User: The target is a jacalin-type lectin domain-containing protein from Caryophyllales.

Target sequence: MAQAIAQKHMTEQYGPYGSQCPENYSFKLQEGESIKEVIVRHGFIVDAIGFVVAKPCGGTYTKMFGGTCGNESKIVLKCGEKITRISGTYGNYVYQGGQCLIATMKIHTNLCPNGYGPFGQGKGIEGTAKDFSSPCTLDGPIVGVFGRHHNYLESVGIFVEKKDCPCA

Starting nanobody, numbered sequentially like the target: QVQLQESGGGLVQAGGSLRLSCAASGSIFELGFMGWYRQAPGKQRELVAVISMSRIMFADSVKGRFTISRDNAKNTVYLQMDSLRPEDTAVYYCNAVENPHSDTEYWGQGTQVTVSS

Predicted structure:
Amino acid sequence: MAQAIAQKHMTEQYGPYGSQCPENYSFKLQEGESIKEVIVRHGFIVDAIGFVVAKPCGGTYTKMFGGTCGNESKIVLKCGEKITRISGTYGNYVYQGGQCLIATMKIHTNLCPNGYGPFGQGKGIEGTAKDFSSPCTLDGPIVGVFGRHHNYLESVGIFVEKKDCPCA
Amino acid sequence: QVQLQESGGGLVQAGGSLRLSCAASGSIFELGFMGWYRQAPGKQRELVAVISMSRIMFADSVKGRFTISRDNAKNTVYLQMDSLRPEDTAVYYCNAVENPHSDTEYWGQGTQVTVSS
């Protein structure tokens, strides 16, 4: 008797970019949830990233990773707009004892492929900041983030949900 | 009105010493995050040293050769540069930042340091 094959969602991870110290945050959309807004707090560098999430039953909640300082920028995603890539720089921030952190960030979408931002000025980084860019995920959007944070966004990785090819 | 003023640059032979000064207005000095950056011709501006109330940080290329200090009575930060090398040749800029989360910083006009071989 052939075993029934269930369709699965594959979740891939990319990163984290930035600090390689142990991760302390992780967030992924639940079934039926969607990202309505991306929030970035920033100044010389990136203090925080966050998301306003719509629940399938109605209502929203906000998840923030990083500190509460810096200036707030919001990206309100349009109908059908999905996050497809993150890019930016990281390095050792001299005004916080050389703490490795995200210095600049762009948020790319299917409707803004060149990206919103950059957020963060990339100032105060020792030496040359290092570039990062996640793989573009046009056929599987970003559904979450993970990494390390305290008073700054120290690292950021992405969760990408890709639909499996059906077995039939 | 000048908020940060560098002085003490000049020409010195390799192995020699210079002392740079950065006089700050009282309001700038009280921010507490001051330092020095340098820029050689055709190069990007790079960190040399930062001093706060609790911490000093140096670029690796100058550790053990440079020291940084504050004189709170004169609202002045000093960079003592010893064992100078030709690769230390640059314009040296005094810098102050409001706080680590800010987007506000202040720069002096720069002072030239030239180290001859």

Advisor: Every structure and change in binding here is a prediction, not a measurement.

User: What do Phe58→Tyr in the binder's CDR2 and Asp103→Gly in CDR3 do?

Advisor: They are predicted to impair binding, so the starting design remains the incumbent. Either ring at 58 only grazes target Glu126. Gly103 gives up aspartate's hydrogen bond to target Asn71, while binder Pro100 shifts from target Tyr93 and Tyr95 to Phe44. The lost bond may matter, but the mutations' effects cannot be separated.

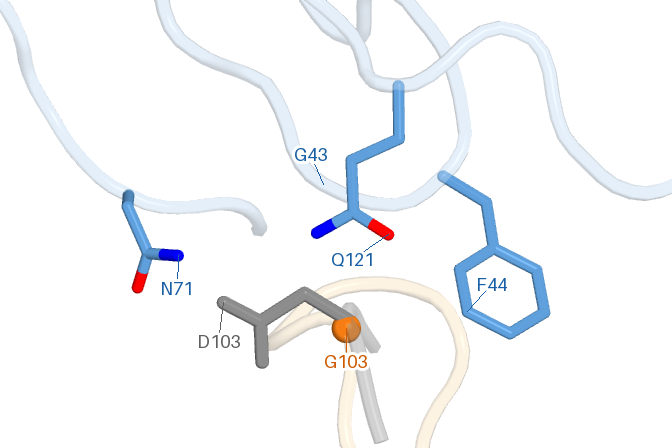
Asp103→Gly near target Phe44 and Asn71, with the old side chain gray, the new orange and target residues blue. In every panel, a dashed line is a polar contact in that particular model; the text goes by what most predictions agree on, which may be fewer bonds.

User: How about Glu30→Ser in CDR1 with Pro100→Arg in CDR3?

Advisor: This pair is far inferior by the score. Glu30 has no lasting target contact, whereas Pro100 rests against target Tyr95 and bonds through its backbone to Tyr93. The variant cannot be placed reliably, so its contacts are unknown; swapping a rigid ring for a long, charged chain may unsettle the loop.

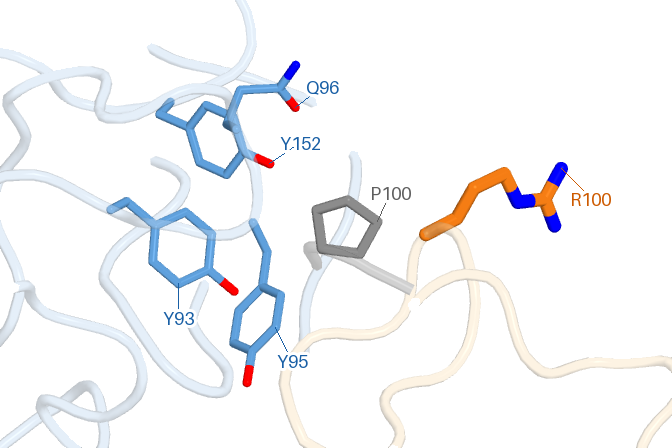
Pro100→Arg, overlaid on the earlier design's pose, near target Tyr93 and Tyr95.

User: And Met57→Trp in CDR2, with Ser102→Leu and Asp103→Gly?

Advisor: Together they are predicted to improve binding, and become the incumbent. Trp57 keeps methionine's contact with target Val94 and adds packing and a hydrogen bond to Glu126, as suits a broad ring bearing an NH. Leu102's backbone takes over the bond to target Asn71 from Asp103, and Pro100 replaces Ser102 as backbone partner of target Phe44. That exchange may explain why glycine is accommodated this time.

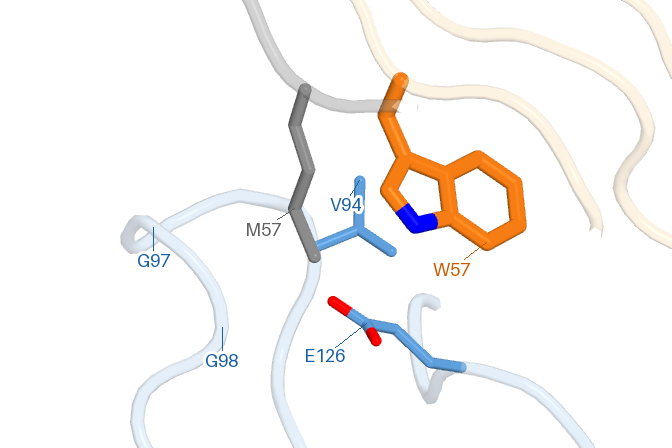
Met57→Trp beside target Val94, Gly97, Gly98 and Glu126.

User: What comes of Trp57→Phe and Pro100→Met?

Advisor: The result is inferior by the score. Phe57 still lies against target Val94 and Glu126 but cannot donate a hydrogen bond, and binder Asp60 again sits near the like-charged Glu126. Met100 retains the target Phe44 contacts and reaches Tyr93 and Tyr95, which apparently does not compensate.

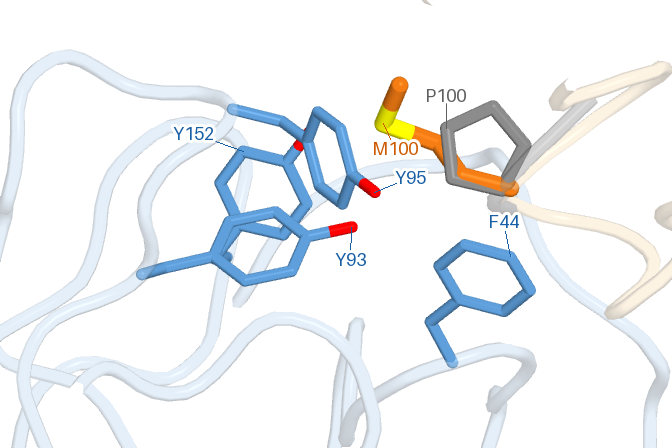
Pro100→Met among target Phe44, Tyr93, Tyr95 and Tyr152.

User: Suppose the trial is Pro100→Leu with Gly103→Tyr?

Advisor: That is predicted to impair binding severely. In the incumbent, Pro100 holds target Phe44 and Gly103 skims Gly43, Phe44 and Gln121. No trustworthy complex emerges for the variant, perhaps because both mutations add bulk and change the loop's backbone preferences.

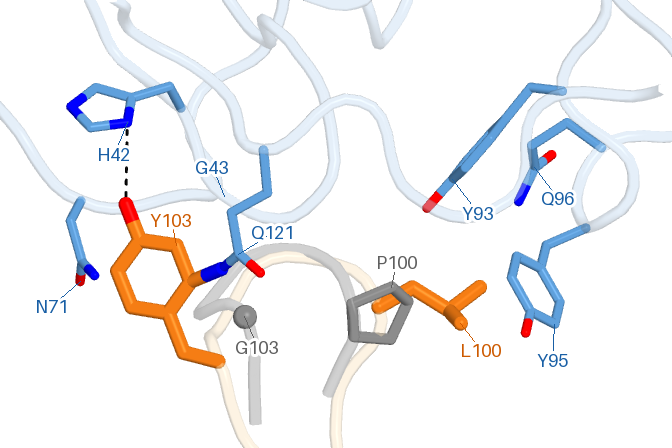
Gly103→Tyr and Pro100→Leu with target Gly43, Asn71, Tyr93 and Tyr95.

User: What about Phe33→Tyr in CDR1, plus Pro100→Ala and Leu102→Asn?

Advisor: By the score, these are far inferior. Either ring at 33 contacts target Tyr95, and Asn102 still bonds to target Asn71. Ala100 leaves target Phe44 for Tyr93, Tyr95 and Tyr152, while Trp57 loses its bond to target Glu126. A rearranged CDR3 could be responsible.

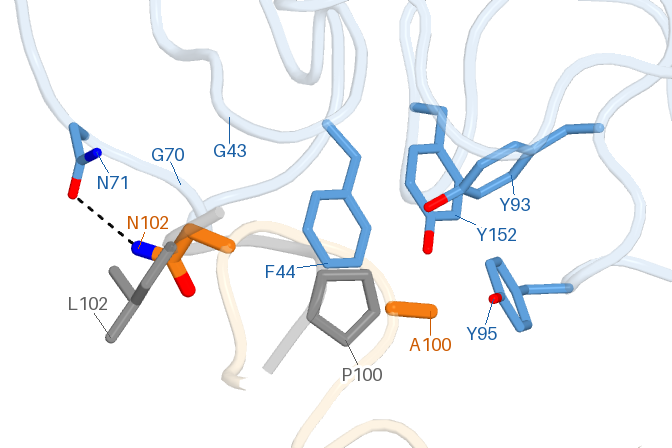
Pro100→Ala and Leu102→Asn near target Phe44, Asn71, Tyr93 and Tyr152.

User: How do Phe29→Asp, Pro100→Val and Glu105→Asp fare?

Advisor: Predicted binding is essentially unchanged, and the incumbent stays. Position 29, in CDR1, has no stable target contact either way. Val100 touches target Phe44 and Tyr95 without proline's backbone bond, and Asp105 in CDR3 preserves the salt bridge to target Lys123. Binder His101 trades its bond to target Asp47 for a backbone bond to Gly70, so gains and losses may cancel.

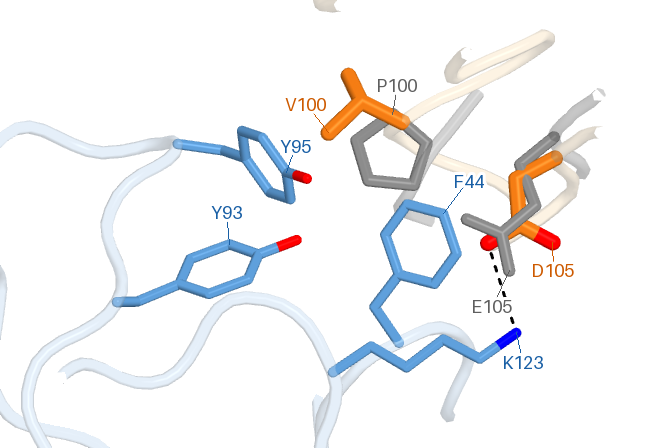
Pro100→Val and Glu105→Asp with target Phe44, Tyr95 and Lys123.

User: And Thr104→Ile with Glu105→Asp?

Advisor: This pair is superior by the score and is carried forward. Ile104, like threonine, only brushes target Phe44. The shorter Asp105 keeps both the packing on target Phe44 and the salt bridge to Lys123, and framework Leu47 now reaches target Gly124. The binder may sit more snugly, though such similar contacts explain little.

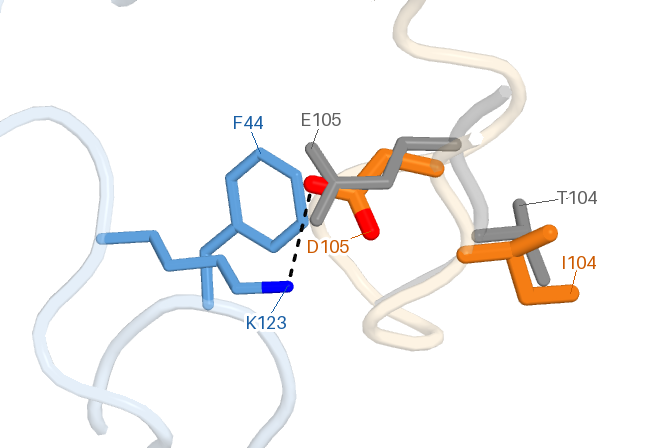
Glu105→Asp and Thr104→Ile beside target Phe44 and Lys123.

User: What happens with Trp57→Ile and, in CDR3, Val97→Gln?

Advisor: They are predicted to impair binding. Gln97 adds a hydrogen bond to target Tyr95, but Ile57 abandons target Val94 and Glu126 for that same tyrosine. Binder Val50 also loses target Val94 and Tyr95. Hydrophobic coverage of this patch may be worth more than the new polar bonds.

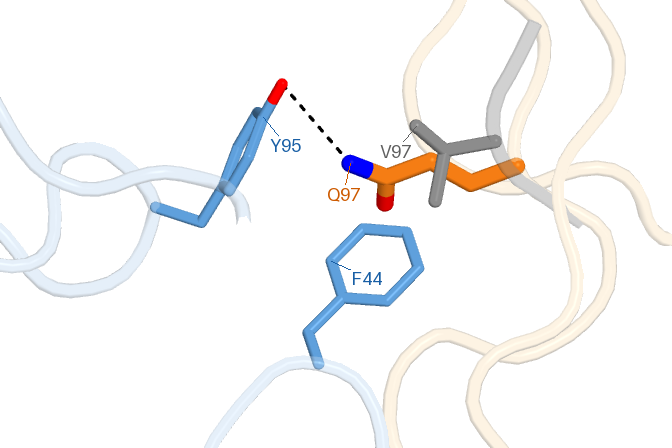
Val97→Gln beside target Phe44 and Tyr95.

User: What if the trial is His101→Tyr and Leu102→Tyr?

Advisor: The variant is inferior by the score. Tyr102 keeps the backbone bond to target Asn71 and spreads over Cys69 and Gly70. Tyr101 still contacts target Cys69 and Tyr152, bonding to the latter, but forfeits histidine's hydrogen bond to Asp47. The smaller imidazole probably fits better beside that carboxylate.

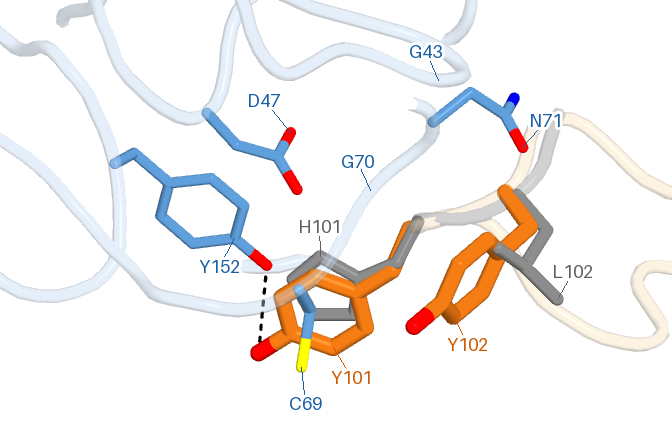
His101→Tyr and Leu102→Tyr near target Asp47, Cys69, Asn71 and Tyr152.

User: How about Gly32→Glu and Phe33→Tyr, both in CDR1?

Advisor: These are predicted to improve binding and join the incumbent. Position 32 makes no persistent target contact before or after, and Tyr33 rests on target Tyr95 as phenylalanine does. Binder His101 gains a hydrogen bond to target Tyr152, so the benefit may be indirect. Tyr33 also appears in an earlier, much poorer variant, so its companions matter.

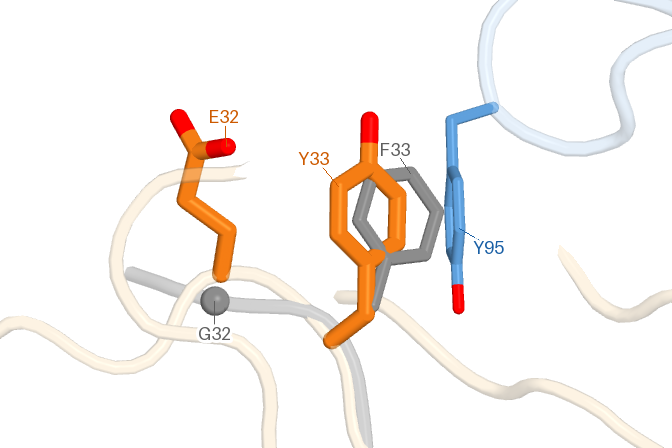
Phe33→Tyr and Gly32→Glu with target Tyr95.

User: And Arg55→Leu in CDR2, with Pro100→Ala and Asp105→Trp?

Advisor: The combination is far inferior by the score. Leu55 settles against target Tyr95, which arginine only grazes, and Ala100 keeps the target Phe44 contacts. Trp105 touches target Lys123 but, being uncharged, loses the salt bridge. That is a plausible cost, alongside binder Val50 slipping off target Val94.

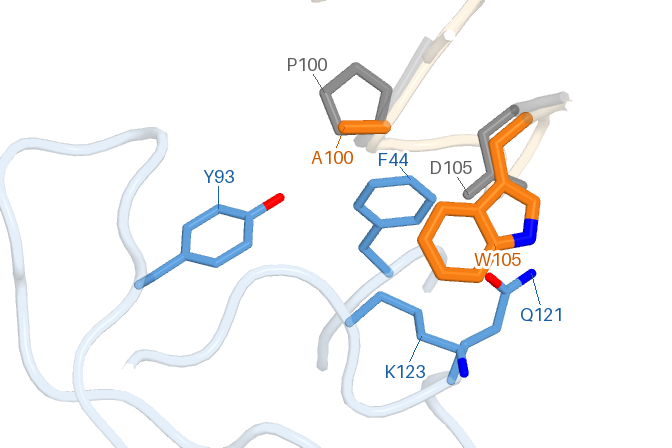
Pro100→Ala and Asp105→Trp near target Phe44 and Lys123.

User: What do Leu102→Phe and Gly103→Pro give?

Advisor: They are predicted to impair binding sharply. Phe102 loses the backbone bond to target Asn71 and hardly reaches Cys69. Pro103, which has no backbone NH, meets target Gly43 and Phe44 but lacks the bond that Gly103 now makes to Gln121. Pro100 and His101 also release target Phe44 and Asp47, respectively, suggesting a distorted loop.

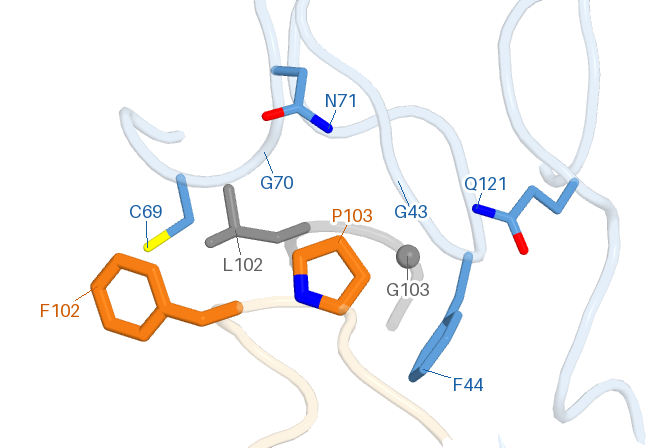
Gly103→Pro and Leu102→Phe near target Gly43, Phe44, Asn71 and Gln121.

User: What about Arg55→Lys with Gly103→Tyr?

Advisor: This too is far inferior by the score. Lys55 loses arginine's glancing contacts. Tyr103 lies across target Gly43, Phe44, Ile45 and Gly70 and bonds to Asp47, yet the backbone bonds from 103 to target Gln121 and from 100 to Phe44 disappear. The ring seems to win its contacts by displacing the loop.

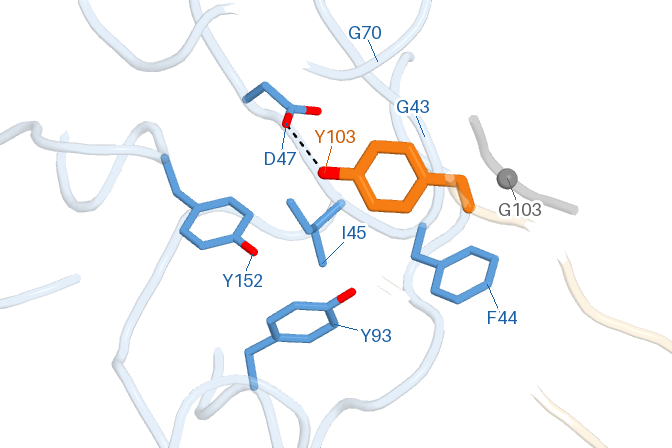
Gly103→Tyr among target Gly43, Phe44, Ile45, Asp47 and Gly70.

User: How do Tyr33→Arg and, in CDR2, Val50→Ile compare?

Advisor: They are predicted to impair binding greatly. Arg33 still meets target Tyr95, and Ile50 still covers target Val94 and Tyr95, while His101 loses its bond to target Tyr152. The contacts hardly account for so large a drop, though lost aromatic packing or crowding could contribute.

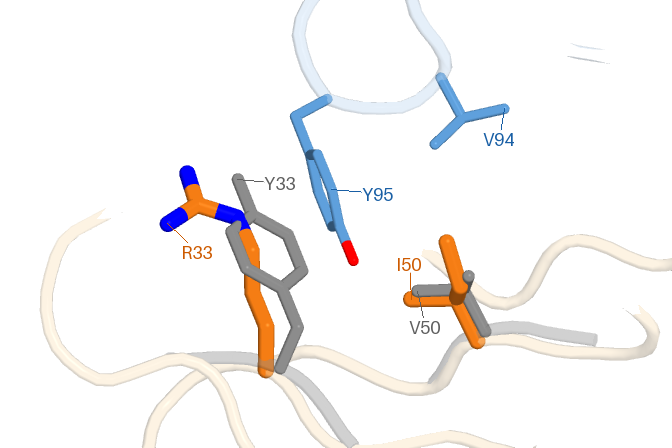
Val50→Ile and Tyr33→Arg beside target Val94 and Tyr95.

User: And Leu102→Ile with Gly103→Asn?

Advisor: The score marks this pair as inferior. Ile102 touches target Asn71 without the backbone bond, and Asn103 exchanges the bond to target Gln121 for one to Lys123. His101's bond to target Tyr152 goes as well. Even modest changes here seem to disturb the backbone's fit.

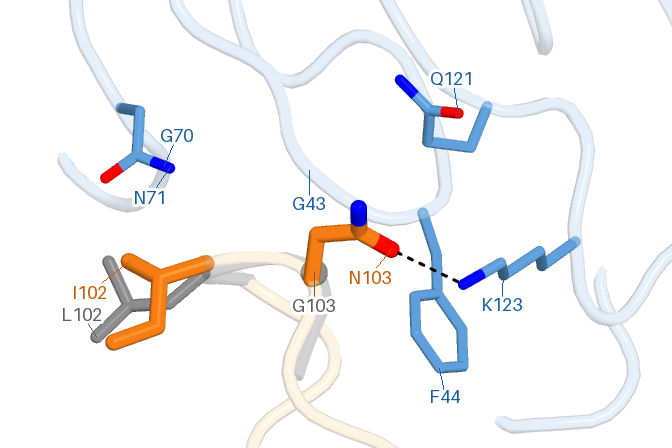
Gly103→Asn and Leu102→Ile near target Asn71, Gln121 and Lys123.

User: What do Tyr33→Arg and Gly103→Ile do together?

Advisor: They are predicted to impair binding heavily. They remove the ring resting on target Tyr95 and put a branched side chain where glycine approaches target Gln121. With no dependable placement for the variant, either could be the cause.

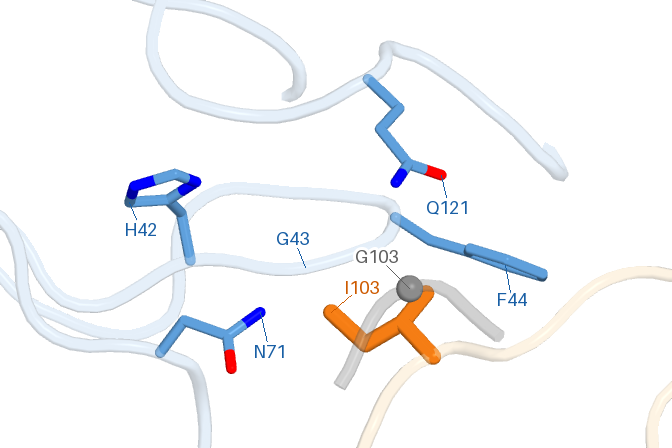
Gly103→Ile, overlaid on the earlier design's pose, near target Gly43, Phe44 and Gln121.

User: Which design is best overall?

Advisor: The incumbent, carrying Gly32→Glu, Phe33→Tyr, Met57→Trp, Ser102→Leu, Asp103→Gly, Thr104→Ile and Glu105→Asp. It is far superior to the start by the score, and its interface is modelled with confidence.

Its sequence: QVQLQESGGGLVQAGGSLRLSCAASGSIFELEYMGWYRQAPGKQRELVAVISMSRIWFADSVKGRFTISRDNAKNTVYLQMDSLRPEDTAVYYCNAVENPHLGIDYWGQGTQVTVSS

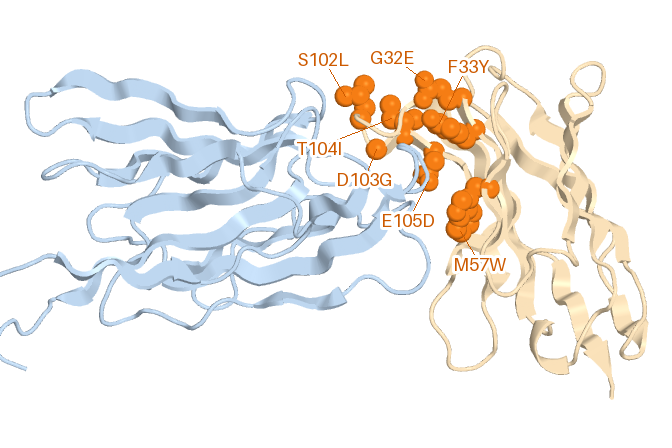
The whole final complex, with the target pale blue, the binder pale orange and side chains that differ from the start as orange spheres.

User: What does this target want from a binder?

Advisor: The predictions favor hydrophobic coverage of target Val94 and Tyr95, using an aromatic ring at binder position 33, Leu47, Val50 and Trp57, which also reaches target Glu126. In CDR3, they favor Val97 and Pro100 against target Phe44, His101 bonding to target Asp47 and Tyr152, and an acidic residue at 105 paired with target Lys123. Leu102 and Gly103 contribute backbone bonds to target Asn71 and Gln121.

Since the mutations come in groups, individual preferences remain inferences. The predictions disfavor arginine at 33, smaller replacements for Trp57, aromatic rings at 102 and losing the charge at 105. They also argue against replacing Gly103 or Pro100, although valine at 100 is tolerated in one combination. Extra side-chain contacts appear to be a poor trade for the CDR3 backbone's fit.